The target is a TetR family transcriptional regulator from Microlunatus endophyticus.

Target sequence: MEQARREQITDAAVQVLSRDGFSGTSLASIATQIGVSKGVIGYHFGSKSEVLEEVVRRILDNATAFMTAQMGHATSYTDALRTYITTNIAYLDQNRDEALALVEVLVNARTAPEAGAVFAASHQDALTSLEQLLGQGQQAGEFAEFSPRTVAVIIRASIDTVTNRLQTEPDLDVAGFGEELITLVTRMIKS

Starting binder: MIKKIKKRLEKKYDKLKEKVKKAEGGGASEEELRALRVLLAIYQFILNIISSAASDDDDDDDDD

Computed backbone of the complex, before any changes:
Amino acid sequence: MEQARREQITDAAVQVLSRDGFSGTSLASIATQIGVSKGVIGYHFGSKSEVLEEVVRRILDNATAFMTAQMGHATSYTDALRTYITTNIAYLDQNRDEALALVEVLVNARTAPEAGAVFAASHQDALTSLEQLLGQGQQAGEFAEFSPRTVAVIIRASIDTVTNRLQTEPDLDVAGFGEELITLVTRMIKS
Amino acid sequence: MIKKIKKRLEKKYDKLKEKVKKAEGGGASEEELRALRVLLAIYQFILNIISSAASDDDDDDDDD
């Protein structure tokens, strides 16, 4: 009951953020979205900032779960990287409301520093994990010599730009961008 | 949901580590061993990402 209500409120916040932006999002507008009183929101979350933190955490968890469902099928380090890129891009393409909500929170992170911190920690761990995977592929003789850190940054930044581009390019060919990214990354790492 | 995924993957990761050790001890082809090592690396990769996403404050609810 309580967890289901928190999820409902978080879903509503995603919708309000994606539709009305950061400045159009309040505990009152979230409450209106799902037909409850502002007091119901207040029972579960102490502030807008706490709701926004949960929005970021939920989006990251959902994207990670989607990726996890696919990664177990990879049979090479190259397949693992392709699957990582494919699933991260596909998640954003299939969940544009979450992508738009995420960018609204991050652009306004000064007023939601805990939400910004959640994203920053996850982002740093993704970079470290990518760096490790790239290095392992090099040690196995599958990948060429390059800076694993530099390539990890390139991959992560290229995925991250999709959320920013969706704000101004609603017709962005997200899948096409992902295919080109995979092609370019594959050339970059080829031994 | 992500905490349950993490616990399930940790168990699978532990089992996979033992499978890799057995394969290194003999009886596995070089190709089988390579595939197992890739899978092990993938589980480690996912667990490292989940560790950050799961936040330490969310981990205090069901310890034994």
């Amino acid at each position: 009951m309580e967890q289901a209500r928190r999820e409902q409120i978080t879903d509503a916040a995603v919708q309000v953020l994606s539709r009305d932006g950061f400045s159009g999002t309040s505990l009152a507008s979230i409450a209106t979205q799902i037909g409850v009183s502002k007091g119901v929101i207040g029972y579960h979350f102490g502030s807008k900032s706490e709701v926004l933190e949960e929005v970021v955490r939920r989006i990251l968890d959902n994207a990670t779960a989607f990726m996890t469902a696919q990664m177990g099928h990879a049979t090479s380090y190259t397949d693992a990287l392709r699957t990582y890129i494919t699933t991260n891009i596909a998640y954003l393409d299939q969940n544009r409301d979450e992508a738009l909500a995420l960018v609204e929170v991050l652009v306004n992170a000064r007023t939601a520093p805990e939400a910004g911190a959640v994203f920053a920690a996850s982002h740093q761990d993704a970079l470290t994990s990518l760096e490790q995977l790239l290095g392992q592929g090099q040690q196995a003789g599958e990948f060429a010599e390059f800076s694993p850190r530099t390539v990890a940054v390139i991959i992560r930044a290229s995925i991250d730009t999709v959320t920013n581009r969706l704000q101004t390019e609603p017709d962005l060919d997200v899948a096409g961008f992902g295919e080109e990214l995979i092609t370019l990354v594959t050339r970059m790492i080829k031994s | 949901m992500i905490k349950k995924i993490k616990k399930r993957l940790e168990k699978k990761y532990d089992k996979l580590k033992e499978k890799v050790k057995k394969a290194e001890g003999g009886g596995a082809s070089e190709e089988e061993l390579r595939a197992l090592r890739v899978l092990l690396a993938i589980y480690q990769f996912i667990l490292n990402i989940i560790s950050s996403a799961a936040s330490d404050d969310d981990d205090d609810d069901d310890d034994d």

All structures and binding outcomes here are computed predictions, not measurements.

## Trial 1: I2E

Q: Does I2E improve binding over the starting design?

A: No, predicted binding declines. Ile2, in the binder's first helix, rests against the target's Asp61 and Thr64. With glutamate, the model cannot place the binder reliably, perhaps because a greasy contact gives way to a negative charge near Asp61. The start remains the working design.

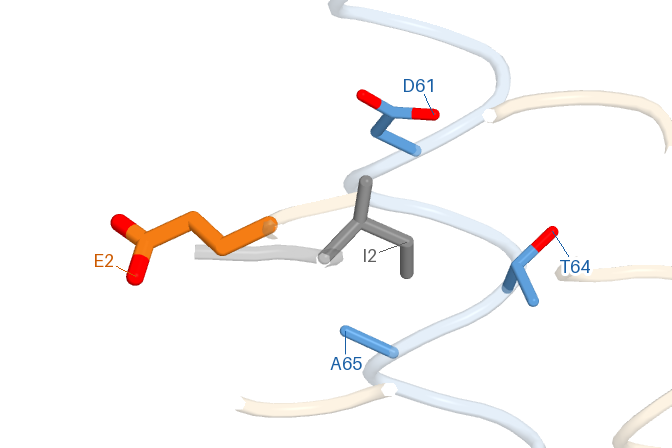
I2E overlaid on the earlier pose near Asp61, Thr64 and Ala65, with the old side chain gray, the new one orange and target residues blue. Throughout, dashed lines are the polar contacts of just the one model drawn; the text counts only contacts that most of the models share.

## Trial 2: L39I

Q: Does L39I undermine what the working design does well?

A: No, it keeps pace in the prediction. Leu39, in the binder's second helix, only grazes target Gly72, and isoleucine finds no lasting contact. Binder Gln44 loses its hydrogen bond to target Gln132 at no evident cost. Leu39 stays.

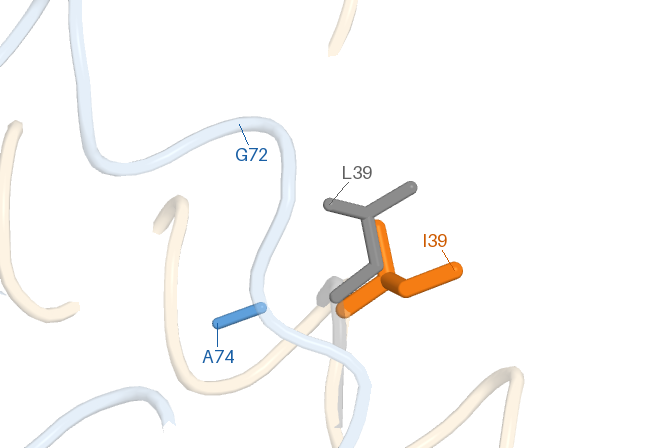
L39I beside target Gly72 and Ala74.

## Trial 3: S55N

Q: Does S55N make the binder stickier?

A: No, it is modelled as about equally sticky. Binder Ser55 just brushes target Arg57 and asparagine makes no consistent contact, so little seems to be at stake. Ser55 stays.

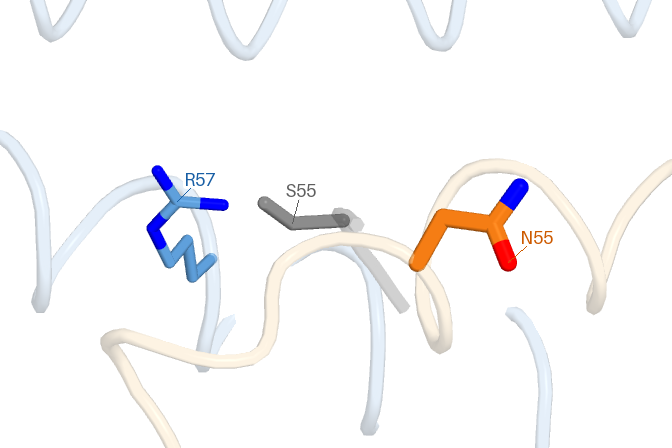
S55N near target Arg57.

## Trial 4: I2K and S52Q

Q: Do I2K and S52Q improve binding?

A: No, predicted binding falls. Lysine replaces the binder's hydrophobic Ile2, while glutamine replaces Ser52, which hydrogen-bonds to the target's Asp125 and Ser122 backbone. No dependable pose emerges, and either mutation could be responsible. Both are dropped.

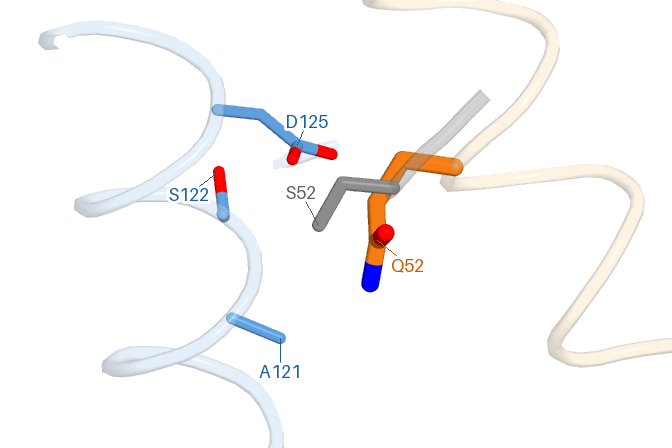
S52Q near target Ala121, Ser122 and Asp125.

## Trial 5: F45H

Q: Does F45H undermine the working design?

A: Yes, severely, according to the model. Binder Phe45 nestles among the target's Met67, Met71, Tyr84, Ser129, Leu130 and Leu133. Histidine leaves the binding pose uncertain, probably because its smaller, polar ring suits this largely hydrophobic pocket poorly. Phe45 stays.

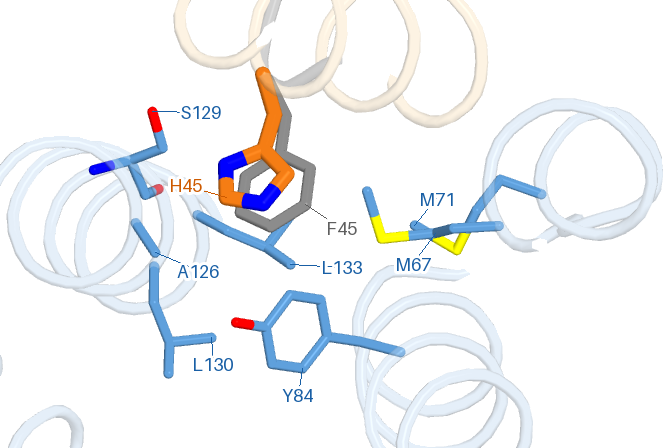
F45H among target Met67, Met71, Tyr84, Ser129, Leu130 and Leu133.

## Trial 6: I2L

Q: Does I2L make the binder stickier?

A: No, predicted stickiness is about the same. Leucine meets target Asp61 and Thr64 just as isoleucine does, suggesting that greasiness matters more here than exact shape. The working design keeps Ile2.

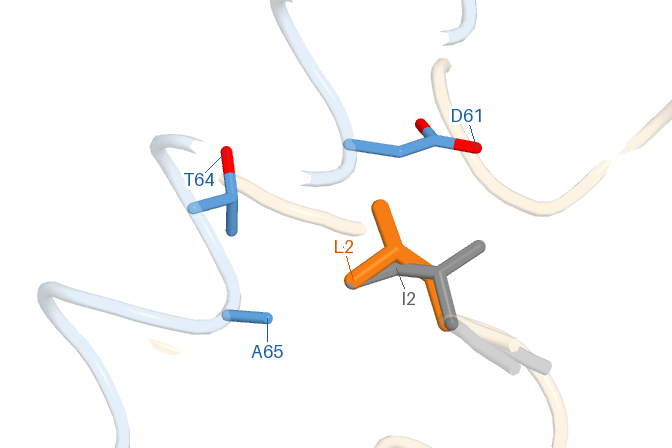
I2L beside target Asp61, Thr64 and Ala65.

## Trial 7: I5R and D58N

Q: Is binding better with I5R and D58N?

A: No, computed binding is on a par. Binder position 5 trades contact with target Ala65 for a hydrogen bond to Thr68, while position 58, in the binder's tail, has no regular partner either way. Target Thr64 gains binder Ile49 as a neighbor but loses Ile2. These exchanges may cancel out, and neither mutation is kept.

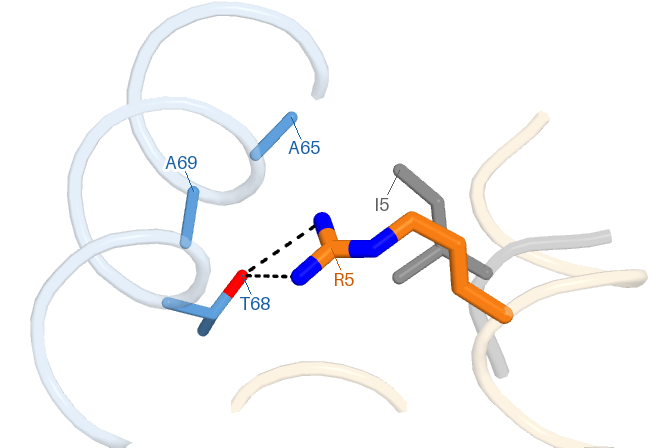
I5R near target Ala65, Thr68 and Ala69.

## Trial 8: I46M

Q: Does I46M undermine the working design?

A: No, it builds on it, with stronger predicted binding. Both side chains lie against the target's Thr68 and Met71, so the contacts alone do not explain the gain. Flexible, unbranched methionine may fit that surface more closely. I46M joins the working design.

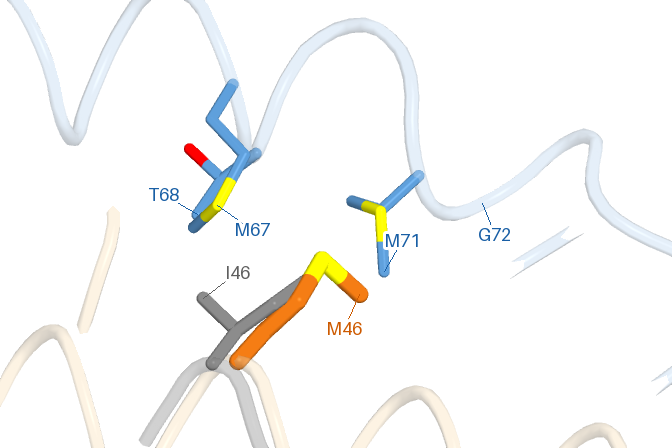
I46M beside target Thr68 and Met71.

## Trial 9: I5F and S52R

Q: Do I5F and S52R make the binder stickier?

A: No, it is predicted to be far less sticky. Binder Phe5 gives up isoleucine's contact with target Ala65 and only skims Ala69, and binder Leu9 leaves target Thr68. Binder Arg52 replaces serine's hydrogen bond to target Asp125 with a salt bridge, yet the pair still loses. Either bulky newcomer might disturb the fit, and both are discarded.

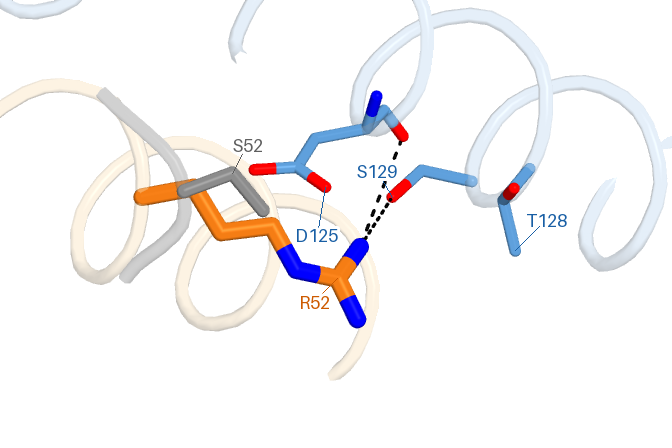
S52R near target Asp125, Thr128 and Ser129.

## Trial 10: F45M

Q: Does F45M improve binding?

A: No, predicted binding drops sharply. Methionine still reaches the target's Tyr84, Ser129, Leu130 and Leu133, but loses Met71. Being hydrophobic is apparently not enough, and the pocket seems to need a broad, flat ring. Phe45 stays.

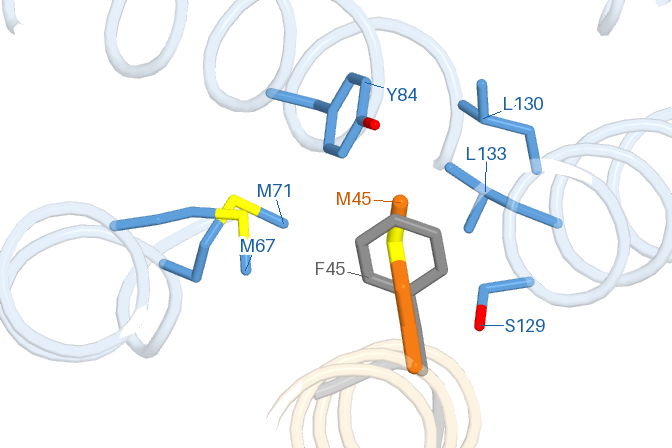
F45M among target Met71, Tyr84, Ser129, Leu130 and Leu133.

## Trial 11: M1K and I42L

Q: Do M1K and I42L undermine the working design?

A: Yes, the predicted loss is large. Binder position 1 stays clear of the target, and Leu42 touches the same target residues as Ile42: Met71, Ala74 and Ala80. The contacts offer no explanation. Altered branching at position 42 is a plausible but unproven cause. Neither mutation is kept.

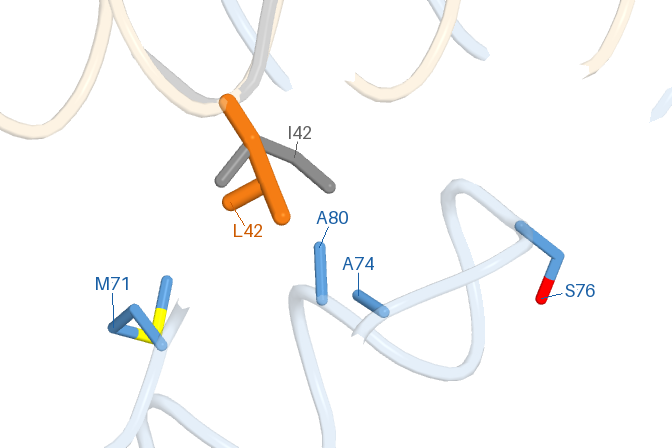
I42L near target Met71, Ala74 and Ala80.

## Trial 12: S52A

Q: Does S52A make the binder stickier?

A: No, it is expected to be about equally sticky. Alanine still touches target Asp125 but cannot make serine's hydrogen bond. Binder Gln44's bond to target Gln132 also disappears, so neither bond looks essential. Ser52 stays.

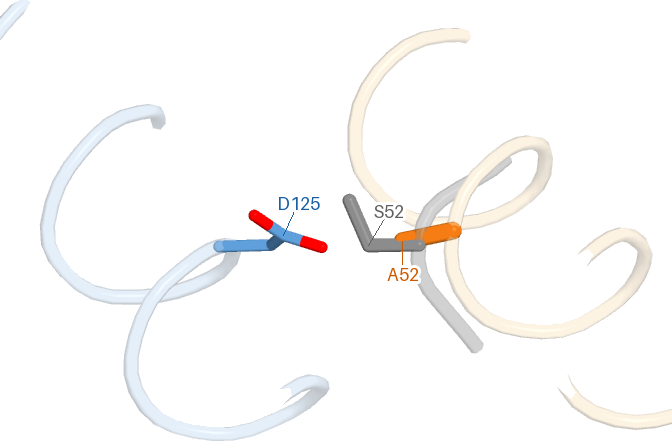
S52A beside target Asp125.

## Trial 13: F45T

Q: Does binding improve with F45T?

A: No, it is predicted to be much weaker. The model finds no convincing arrangement for the complex. Small, polar threonine probably leaves empty much of the space that phenylalanine fills between target Met71, Tyr84 and Leu133. Phe45 stays.

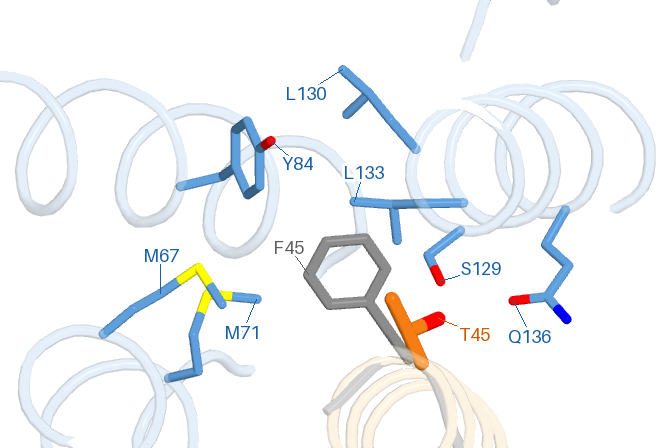
F45T among target Met67, Met71, Tyr84, Leu130 and Leu133.

## Trial 14: I50Q

Q: Does I50Q undermine the working design?

A: Yes, heavily, in the prediction. Glutamine keeps isoleucine's contact with target Thr64 and adds a hydrogen bond to Thr68. However, binder Ile2 loses target Thr64 and Ala65, and binder Ile5 also loses Ala65. The polar side chain may unsettle the first helix's seating. Ile50 stays.

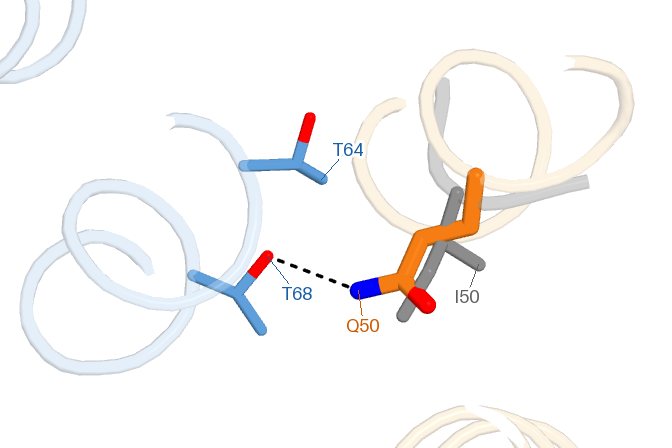
I50Q beside target Thr64 and Thr68.

## Trial 15: L39R

Q: Does L39R make the binder stickier?

A: Yes, it is modelled as stickier. Leucine only grazes the target's Gly72 and Ala74, whereas arginine hydrogen-bonds to the backbone of both. Its reach and hydrogen-bond donors, which leucine and isoleucine lack, likely suit the carbonyls exposed where this target helix turns into a loop. L39R joins the working design.

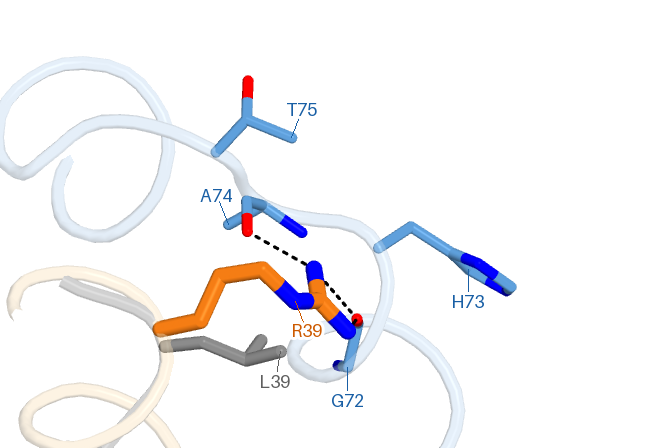
L39R beside target Gly72, His73, Ala74 and Thr75.

## Trial 16: Y43E and M46I

Q: Do Y43E and M46I improve binding?

A: No, predicted binding declines. Binder Tyr43 lies against target Gly72, which glutamate hardly reaches, and binder Arg39 loses its bonds to the target backbone. Ile46 still meets target Thr68 and Met71, but reverses an earlier gain. Both mutations may contribute, and neither is kept.

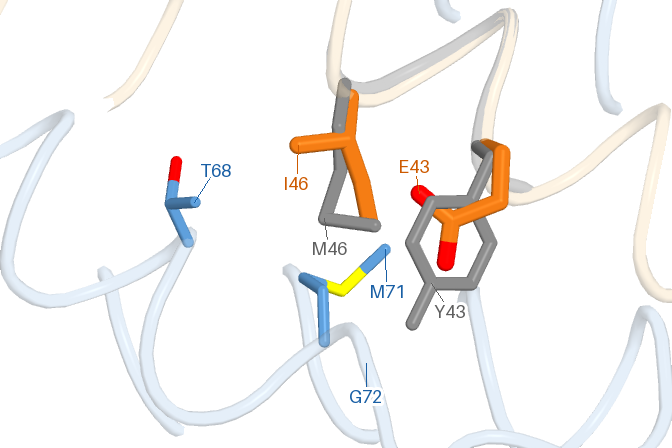
Y43E and M46I near target Thr68, Met71 and Gly72.

## Trial 17: A41D and A53R

Q: Do A41D and A53R undermine the working design?

A: No, they build on it, and predicted binding strengthens. Binder Ala41 simply touches target Tyr77, while aspartate hydrogen-bonds to both Tyr77 and Gln136. Binder Ala53 hardly meets target Asp61, while arginine forms a salt bridge with it and hydrogen-bonds to the target's Thr64 and Leu60 backbone. Binder Ser51 also gains a bond to target Asp125.

The longer side chains appear to reach polar partners that alanine leaves unused, though their separate contributions are unknown. Both are kept.

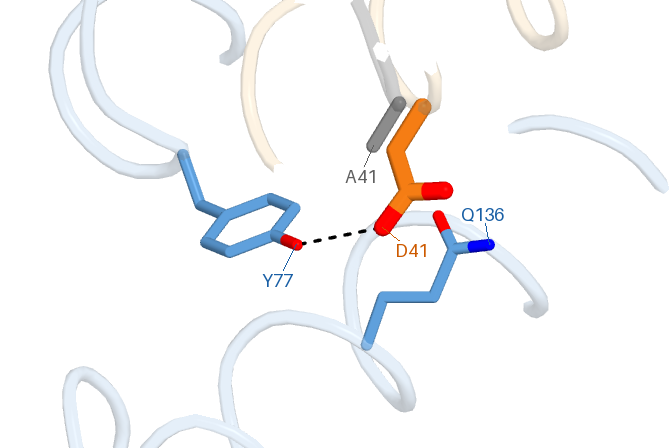
A41D beside target Tyr77 and Gln136.

## The final design

The best design carries L39R, A41D, I46M and A53R. It is predicted to bind far better than the start, with a confidently modelled interface.

Final binder: MIKKIKKRLEKKYDKLKEKVKKAEGGGASEEELRALRVRLDIYQFMLNIISSRASDDDDDDDDD

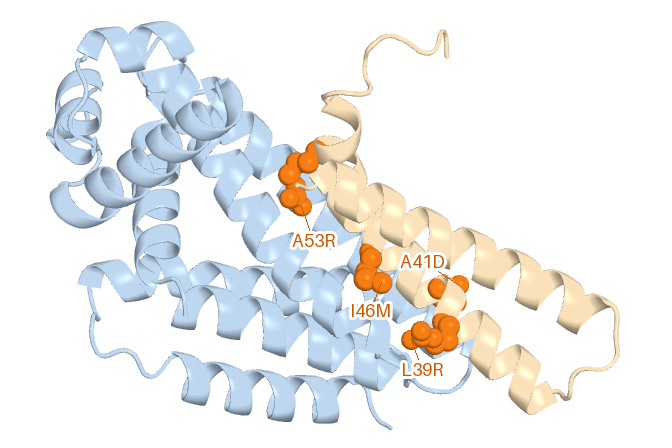
The final complex, with the target pale blue, the binder pale orange and side chains that differ from the start as orange spheres.

## What this target wants

The predictions favor a hydrophobic core on the binder's second helix. Phe45 anchors it among target Met71, Tyr84, Leu130 and Leu133, and histidine, methionine and threonine all fall far short. Around it, the models prefer methionine at binder position 46 and isoleucine at 50, with Ile42 worth preserving. Binder Val38, Tyr43 and Ile49 also line the interface, while position 2 on the first helix accepts isoleucine or leucine.

At the edges, the predictions favor long donors and well-placed charges: binder Arg39 for the target's Gly72 backbone and, tested only together, binder Asp41 for target Tyr77 and Gln136 and binder Arg53 for target Asp61. Small residues suffice at binder position 52.

The models argue against replacing Phe45, putting glutamate at position 2, or trading hydrophobic packing for an extra hydrogen bond, as happens with I50Q.